# Fitting a nanobody to a helical face of an HPt domain

The site on this target, an HPt domain-containing protein from Azonexus, posed a problem of mixed chemistry. Its helices presented methionine, isoleucine, leucine and phenylalanine side chains alongside acidic and basic ones. A binder had to cover nonpolar surface without stranding the neighbouring charges away from water.

Target sequence: MTTTPPFAIDKPAIMERLGGDREIYAMMIDIFLQDVEHNCRNLLAASLSGSAELLVREAHTVKGLLATMSDDHGAELALALEMQARQGVMDGAEAKAQGIVARINEVAAVLRVSER

The starting binder was a 125-residue nanobody (VHH): EVQLVESGGGLVQPGGSLRLSCAASGFNILKHTMAWFRQAPGKEREGVSGIRPVFGTTYYADSVKGRFTISSDNAKNTVYLQMNSLRPEDTAVYYCARSPDHNRDGIFDPSKYYWGKGTLVTVSS

Residues are numbered sequentially along each chain, not by an antibody convention. All structures and changes in binding were computed, not measured. Each variant was made from, and compared with, the best design so far, called the working design.

## 1. P100E

Predicted binding after P100E was about the same. Neither proline nor glutamate at this position in the binder's CDR3 loop made steady contact with the target, which may explain why the added charge mattered so little. The starting sequence remained the working design.

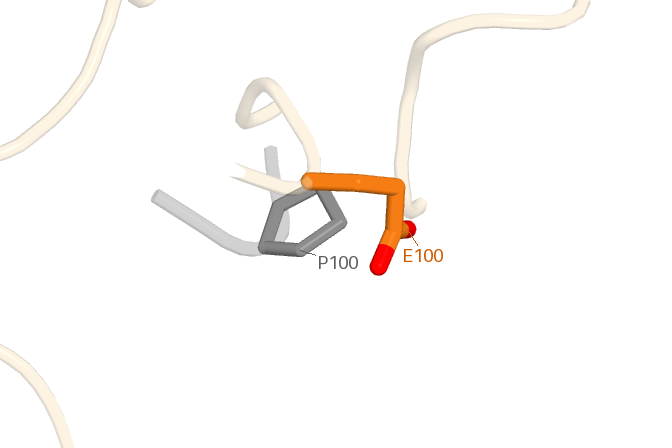
P100E is shown with no target residue near enough to draw; close-ups colour the old side chain gray, the new one orange and target residues blue. These views use one predicted model apiece and draw its polar contacts as dashes; a bond that most other predictions lack is treated as absent in the text.

## 2. T57D

T57D was expected to improve binding. In CDR2, the binder's Thr57 had only grazed target His60, Thr61 and Gly64, and the aspartate made no steady contact.

The gains lay elsewhere. Binder Lys31 gave up packing on target Met27 and formed a salt bridge with target Asp21, while binder Val54 and His102 settled against Met27. Binder Asp105 lost its hydrogen bond to target His38. The benefit may therefore have come from a small reseating of the loops. This variant became the working design.

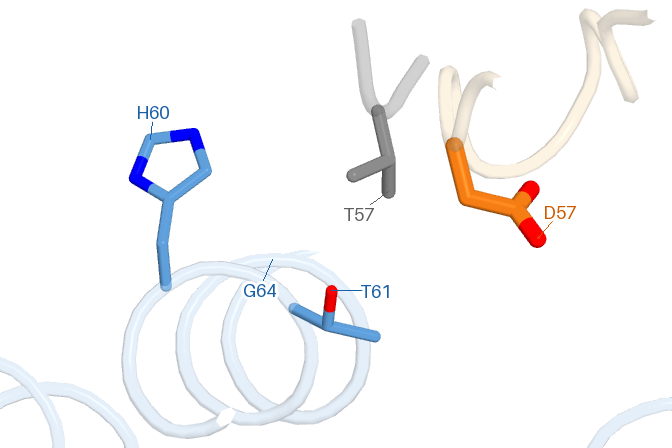
T57D is shown beside target His60, Thr61 and Gly64.

## 3. N28I

N28I weakened predicted binding to the target. The binder's Asn28, in CDR1, had brushed target Ile24, but isoleucine found no steady partner. A nonpolar side chain offers little unless it is buried, although so faint a lost contact did not fully explain the decline. The mutation was dropped.

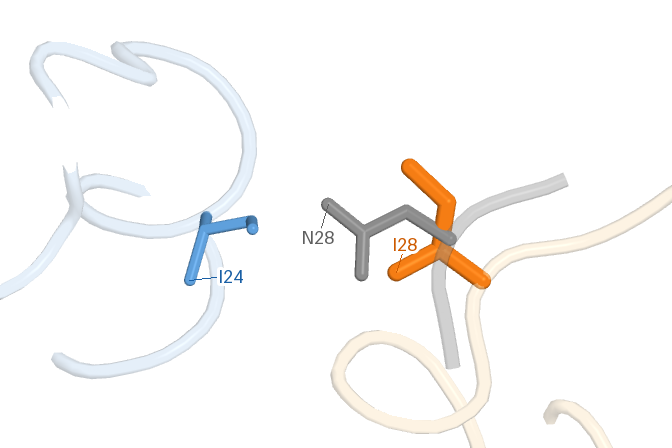
N28I is shown near target Ile24.

## 4. R52A

In this model, R52A appeared to leave the binder far worse at binding the target. The binder's Arg52, in CDR2, had formed a salt bridge with target Asp35. Alanine has neither the reach nor the charge to do so, and the variant could not be placed reliably on the target. This suggested that the ion pair helped anchor the complex, and arginine was retained.

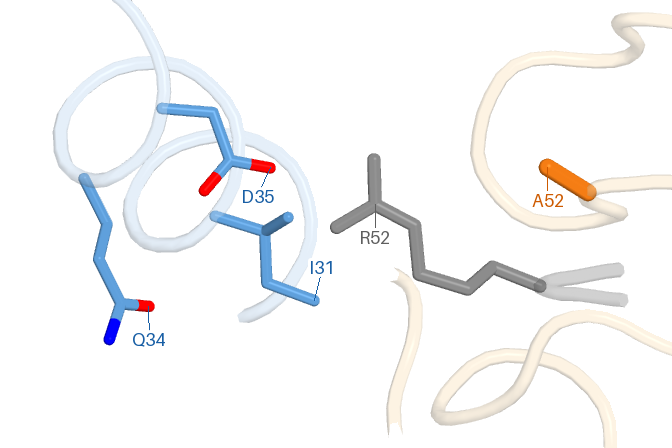
R52A is shown with target Ile31, Gln34 and Asp35.

## 5. F55T and D105A

Predicted binding after F55T and D105A was much weaker, and the orientation of the binder became uncertain. Its Phe55, in CDR2, had rested on target Met28, Ile31, Phe32, Leu65 and Thr68, whereas its Asp105, in CDR3, had only skimmed target His38. Small, polar threonine would cover that largely nonpolar patch poorly, making it the likelier cause, though the mutations were not tested separately. Both were discarded.

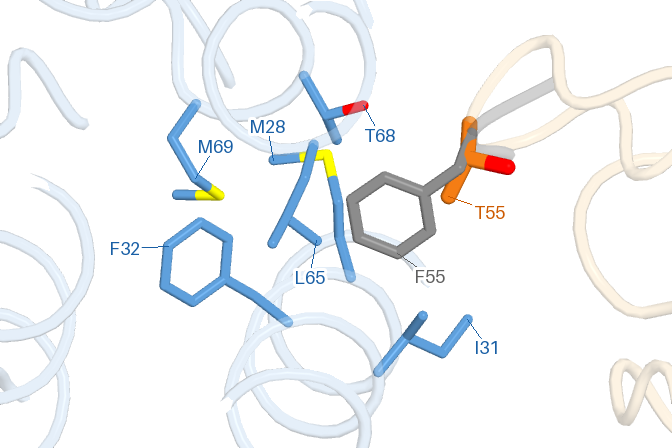
F55T is shown among target Met28, Ile31, Phe32, Leu65 and Thr68.

## 6. R52L and H102I

R52L with H102I was expected to weaken binding greatly. No dependable complex emerged. Leucine could not replace the salt bridge from binder Arg52 to target Asp35, a loss that echoed R52A. Binder His102, in CDR3, had packed against target Met27 and Ile31, but whether isoleucine suited that surface could not be judged here. Neither mutation was kept.

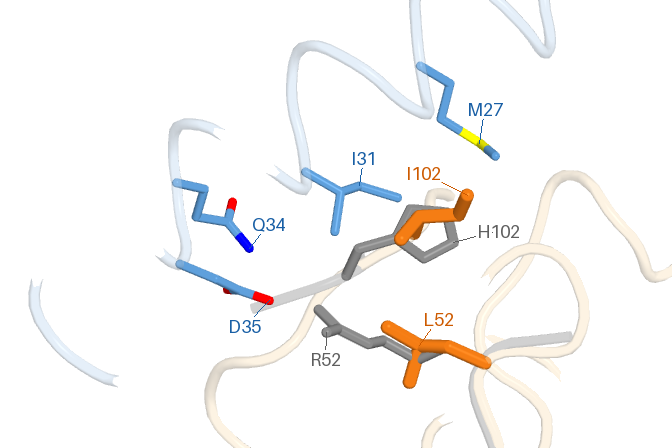
H102I and R52L are overlaid on the working design's pose, with target Met27, Ile31, Gln34 and Asp35.

## 7. N103T

N103T weakened modelled binding. The binder's Asn103, in CDR3, had been in marginal contact with target Gln34, and threonine made no lasting contact. A β-branched residue may have suited the loop's shape less well, but the contacts alone gave little explanation. Asparagine stayed.

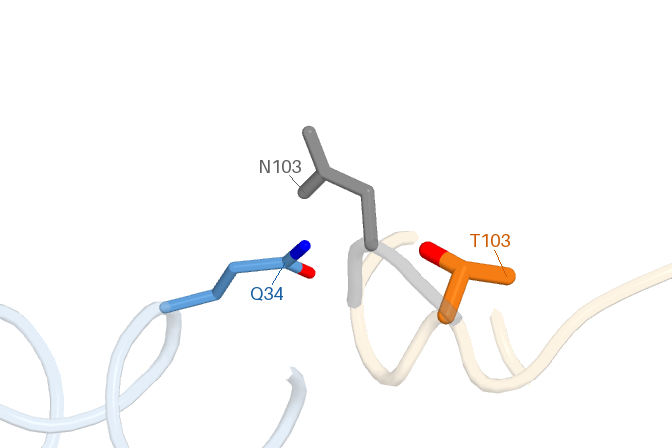
N103T is shown near target Gln34.

## 8. K31R and F55L

In this model, K31R and F55L appeared to leave the binder better at binding the target. In CDR1, binder Lys31 had paired with target Asp21 and Glu23 and packed against Glu23 and Ile24. Arginine, whose broad guanidinium group suits neighbouring carboxylates, kept both salt bridges and the Ile24 contact.

Binder Leu55 covered target Met28, Ile31, Phe32 and Leu65 as phenylalanine had, while packing on target Thr68 gave way to a backbone hydrogen bond. The smaller side chain may have let the loop sit more snugly. Binder Asp57 now lay against target Leu65 and near the like charge of target Asp35. Neither mutation could be credited alone, and both entered the working design.

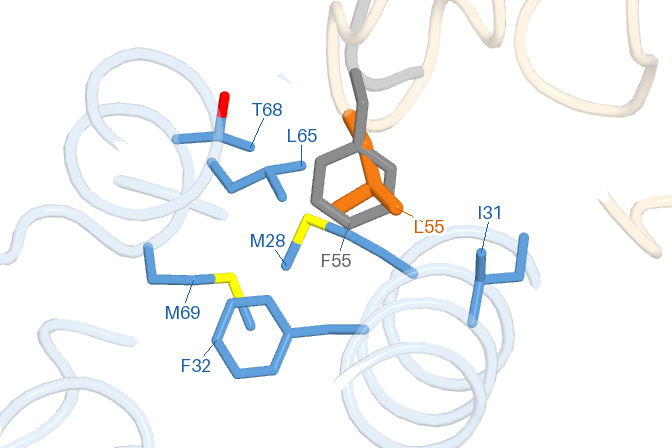
F55L is shown among target Met28, Ile31, Phe32, Leu65 and Thr68.

## 9. K112L

Predicted binding after K112L was weaker. Neither side chain at this CDR3 position in the binder touched the target steadily, so the contacts did not account for the result. The working design kept its lysine.

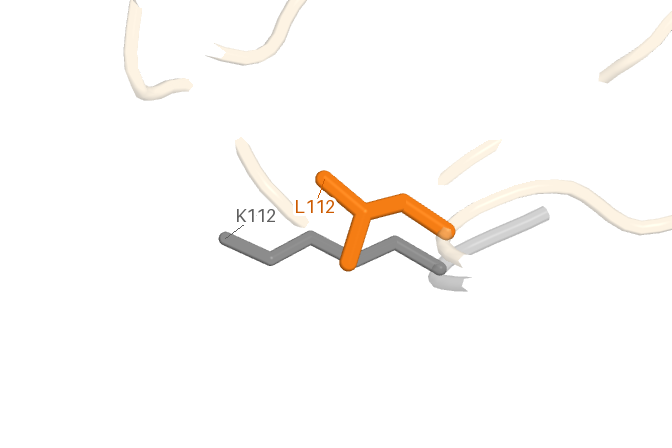
K112L is shown with no target residue close enough to draw.

## 10. L30P, L55S, T58K and R104K

The combination of L30P, L55S, T58K and R104K was expected to weaken binding severely. It gave no trustworthy binding orientation. Binder Leu30, in CDR1, had packed on target Ile24, and binder Leu55 had covered the nonpolar patch. Binder Arg104, in CDR3, had formed a salt bridge with target Asp35 and hydrogen bonds with target His38 and Asn39. Only binder Thr58 had lacked a steady partner.

Proline constrains the backbone, serine buries little surface, and lysine offers fewer hydrogen bonds than arginine. Any of these could have contributed, and the set was rejected.

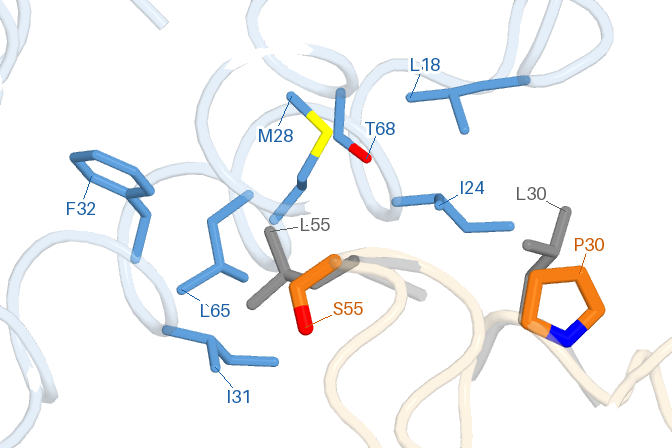
L55S and L30P are overlaid on the working design's pose, with target Leu18, Ile24, Met28, Ile31, Phe32, Leu65 and Thr68.

## 11. D57M

D57M greatly weakened predicted binding. Methionine preserved the packing on target Leu65 and removed the binder's negative charge near target Asp35, which might have seemed helpful. However, binder Leu55 lost its backbone hydrogen bond to target Thr68, and binder Arg104 lost its hydrogen bond to target Asn39. As with T57D, this position seemed to act through other residues, with aspartate perhaps supporting a favourable loop arrangement. Aspartate was retained.

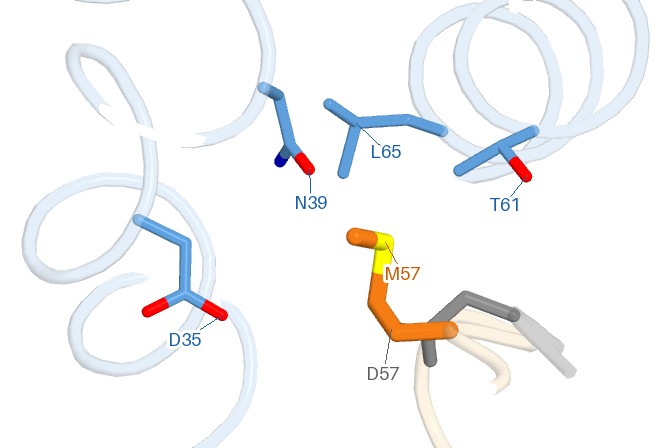
D57M is shown with target Asp35, Asn39, Thr61 and Leu65.

## 12. L55Y

In this model, L55Y appeared to leave the binder much worse at binding the target. Tyrosine hydrogen-bonded to target Asp35 and packed against Asp35, Gly64 and Leu65, abandoning leucine's contacts with target Met28, Ile31, Phe32 and Thr68.

The binder shifted. Its Asn28, Leu30 and Arg31 moved onto target Met27, and Arg31 lost both salt bridges and its packing on target Ile24. Because phenylalanine had fitted the patch, the hydroxyl and its need for a polar partner were a likelier cause than the ring. Leucine stayed.

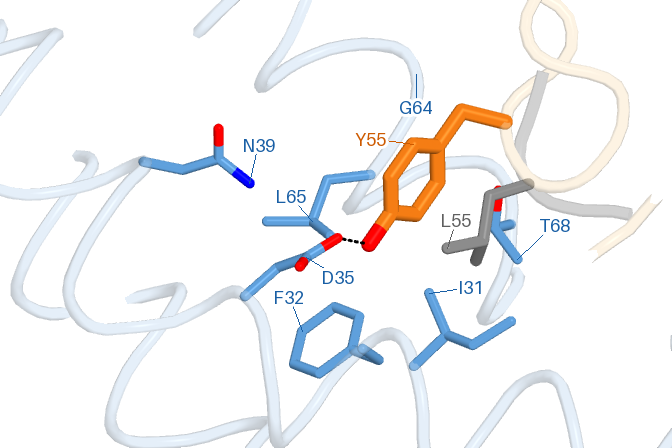
L55Y is shown with target Ile31, Phe32, Asp35, Gly64, Leu65 and Thr68.

## 13. N28T, R31A, R52Q and L55Y

Predicted binding after N28T, R31A, R52Q and L55Y was far weaker, with no credible docked arrangement. Binder Asn28 had only brushed target Ile24, but removing the two arginines eliminated salt bridges to target Asp21, Glu23 and Asp35. Tyrosine at binder position 55 had also fared badly alone. The individual costs could not be separated, and nothing was carried forward.

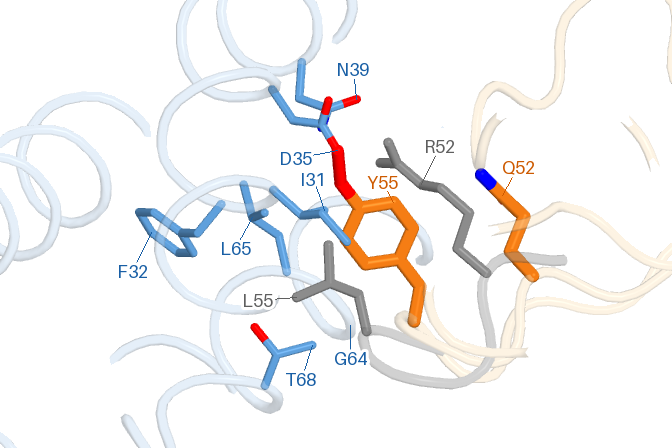
L55Y and R52Q are shown with target Ile31, Phe32, Asp35, Leu65 and Thr68.

## 14. P100E, H102L, G106T and K112L

Together, P100E, H102L, G106T and K112L were expected to improve binding. Of these CDR3 positions, only 102 touched the target steadily. Binder Leu102 kept histidine's packing on target Met27 and Ile31 but lost a backbone hydrogen bond to target Gln34. Binder Arg104 also lost its hydrogen bond to target Asn39.

Leucine plausibly matched the two nonpolar side chains better, and replacing glycine may have stiffened the loop, but neither idea was tested in isolation. P100E alone had been neutral and K112L unfavourable in earlier designs, so they may have been passengers or depended on their context. All four joined the working design.

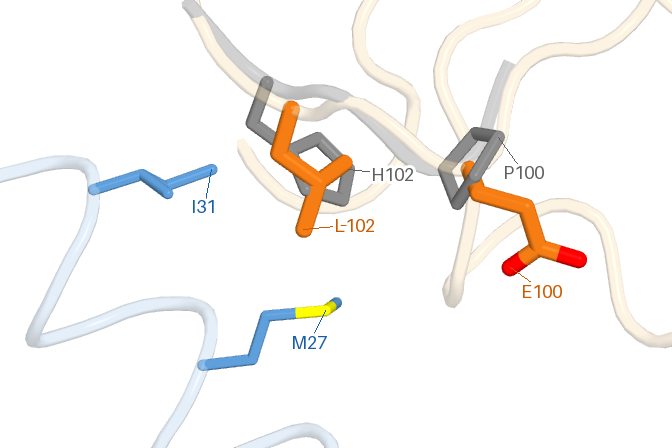
H102L and P100E are shown with target Met27 and Ile31.

## 15. L55F, D57T, L102H and L112E

L55F, D57T, L102H and L112E sharply weakened modelled binding. Binder Phe55 touched more of the patch than leucine now did, adding target Met28 and Met69, but traded the backbone hydrogen bond to target Thr68 for packing. Binder Thr57 removed the like-charge pairing with target Asp35 and rested on target Thr61 and Leu65.

Binder His102 still met target Met27 and Ile31, Glu112 had no steady partner, and binder Val54 lost its contact with Met27. Three of the mutations reversed parts of earlier improvements, though none could be singled out. More extensive contact had not meant a better predicted fit, and the variant was set aside.

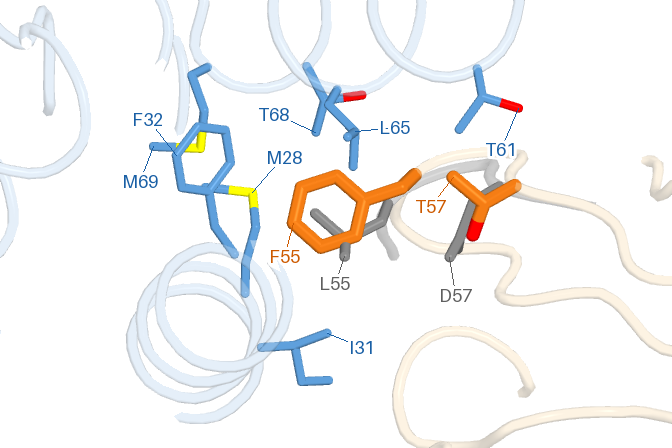
L55F and D57T are shown with target Met28, Ile31, Phe32, Thr61, Leu65, Thr68 and Met69.

## 16. L30R, R31K, R52A and L55F

In this model, L30R, R31K, R52A and L55F appeared to leave the binder far worse at binding the target. Its placement was again unreliable. L30R introduced a charge where the binder had packed on target Leu18 and Ile24, and R52A removed the salt bridge to target Asp35 and packing on target Ile31. Binder Lys31 and Phe55 had both supported a complex before, whereas R52A had disrupted one unaided, making it a likely contributor. The working design was unchanged.

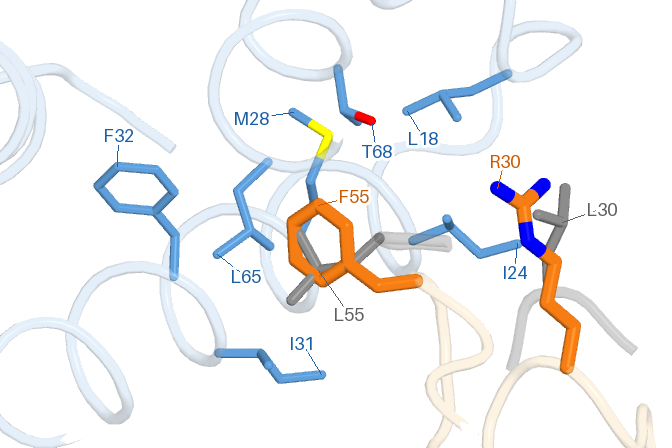
L55F and L30R are shown with target Leu18, Ile24, Met28, Ile31, Phe32, Leu65 and Thr68.

## The resulting design and what the site favoured

The best design was variant 14, carrying K31R, F55L, T57D, P100E, H102L, G106T and K112L. It was predicted to bind far better than the starting nanobody, and its interface was modelled with confidence.

Final sequence: EVQLVESGGGLVQPGGSLRLSCAASGFNILRHTMAWFRQAPGKEREGVSGIRPVLGDTYYADSVKGRFTISSDNAKNTVYLQMNSLRPEDTAVYYCARSEDLNRDTIFDPSLYYWGKGTLVTVSS

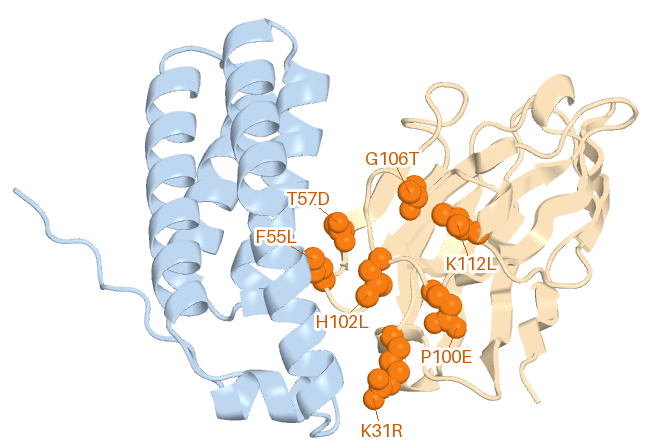
The final complex is shown with the target pale blue, the binder pale orange and side chains that differ from the start as orange spheres.

The predictions favoured a nonpolar centre flanked by salt bridges. Binder Leu55 covered target Ile31, Phe32 and Leu65, with a backbone hydrogen bond to Thr68. Binder Leu30 met target Leu18 and Ile24, while binder Val54 and Leu102 together covered target Met27, Met28 and Ile31. At the edges, binder Arg31 paired with target Asp21 and Glu23, and binder Arg52 and Arg104 converged on target Asp35. Support was clearest for Arg52, since every variant lacking it lost a reliable pose.

The models also preferred aspartate at binder position 57, despite the nearby charge of target Asp35, and asparagine at binder positions 28 and 103. They argued against removing the charge at binder position 52, putting methionine at 57, or placing tyrosine, and probably small polar residues, at 55. Overall, they favoured medium-sized aliphatic side chains on the target's nonpolar surface and arginines reaching its carboxylates.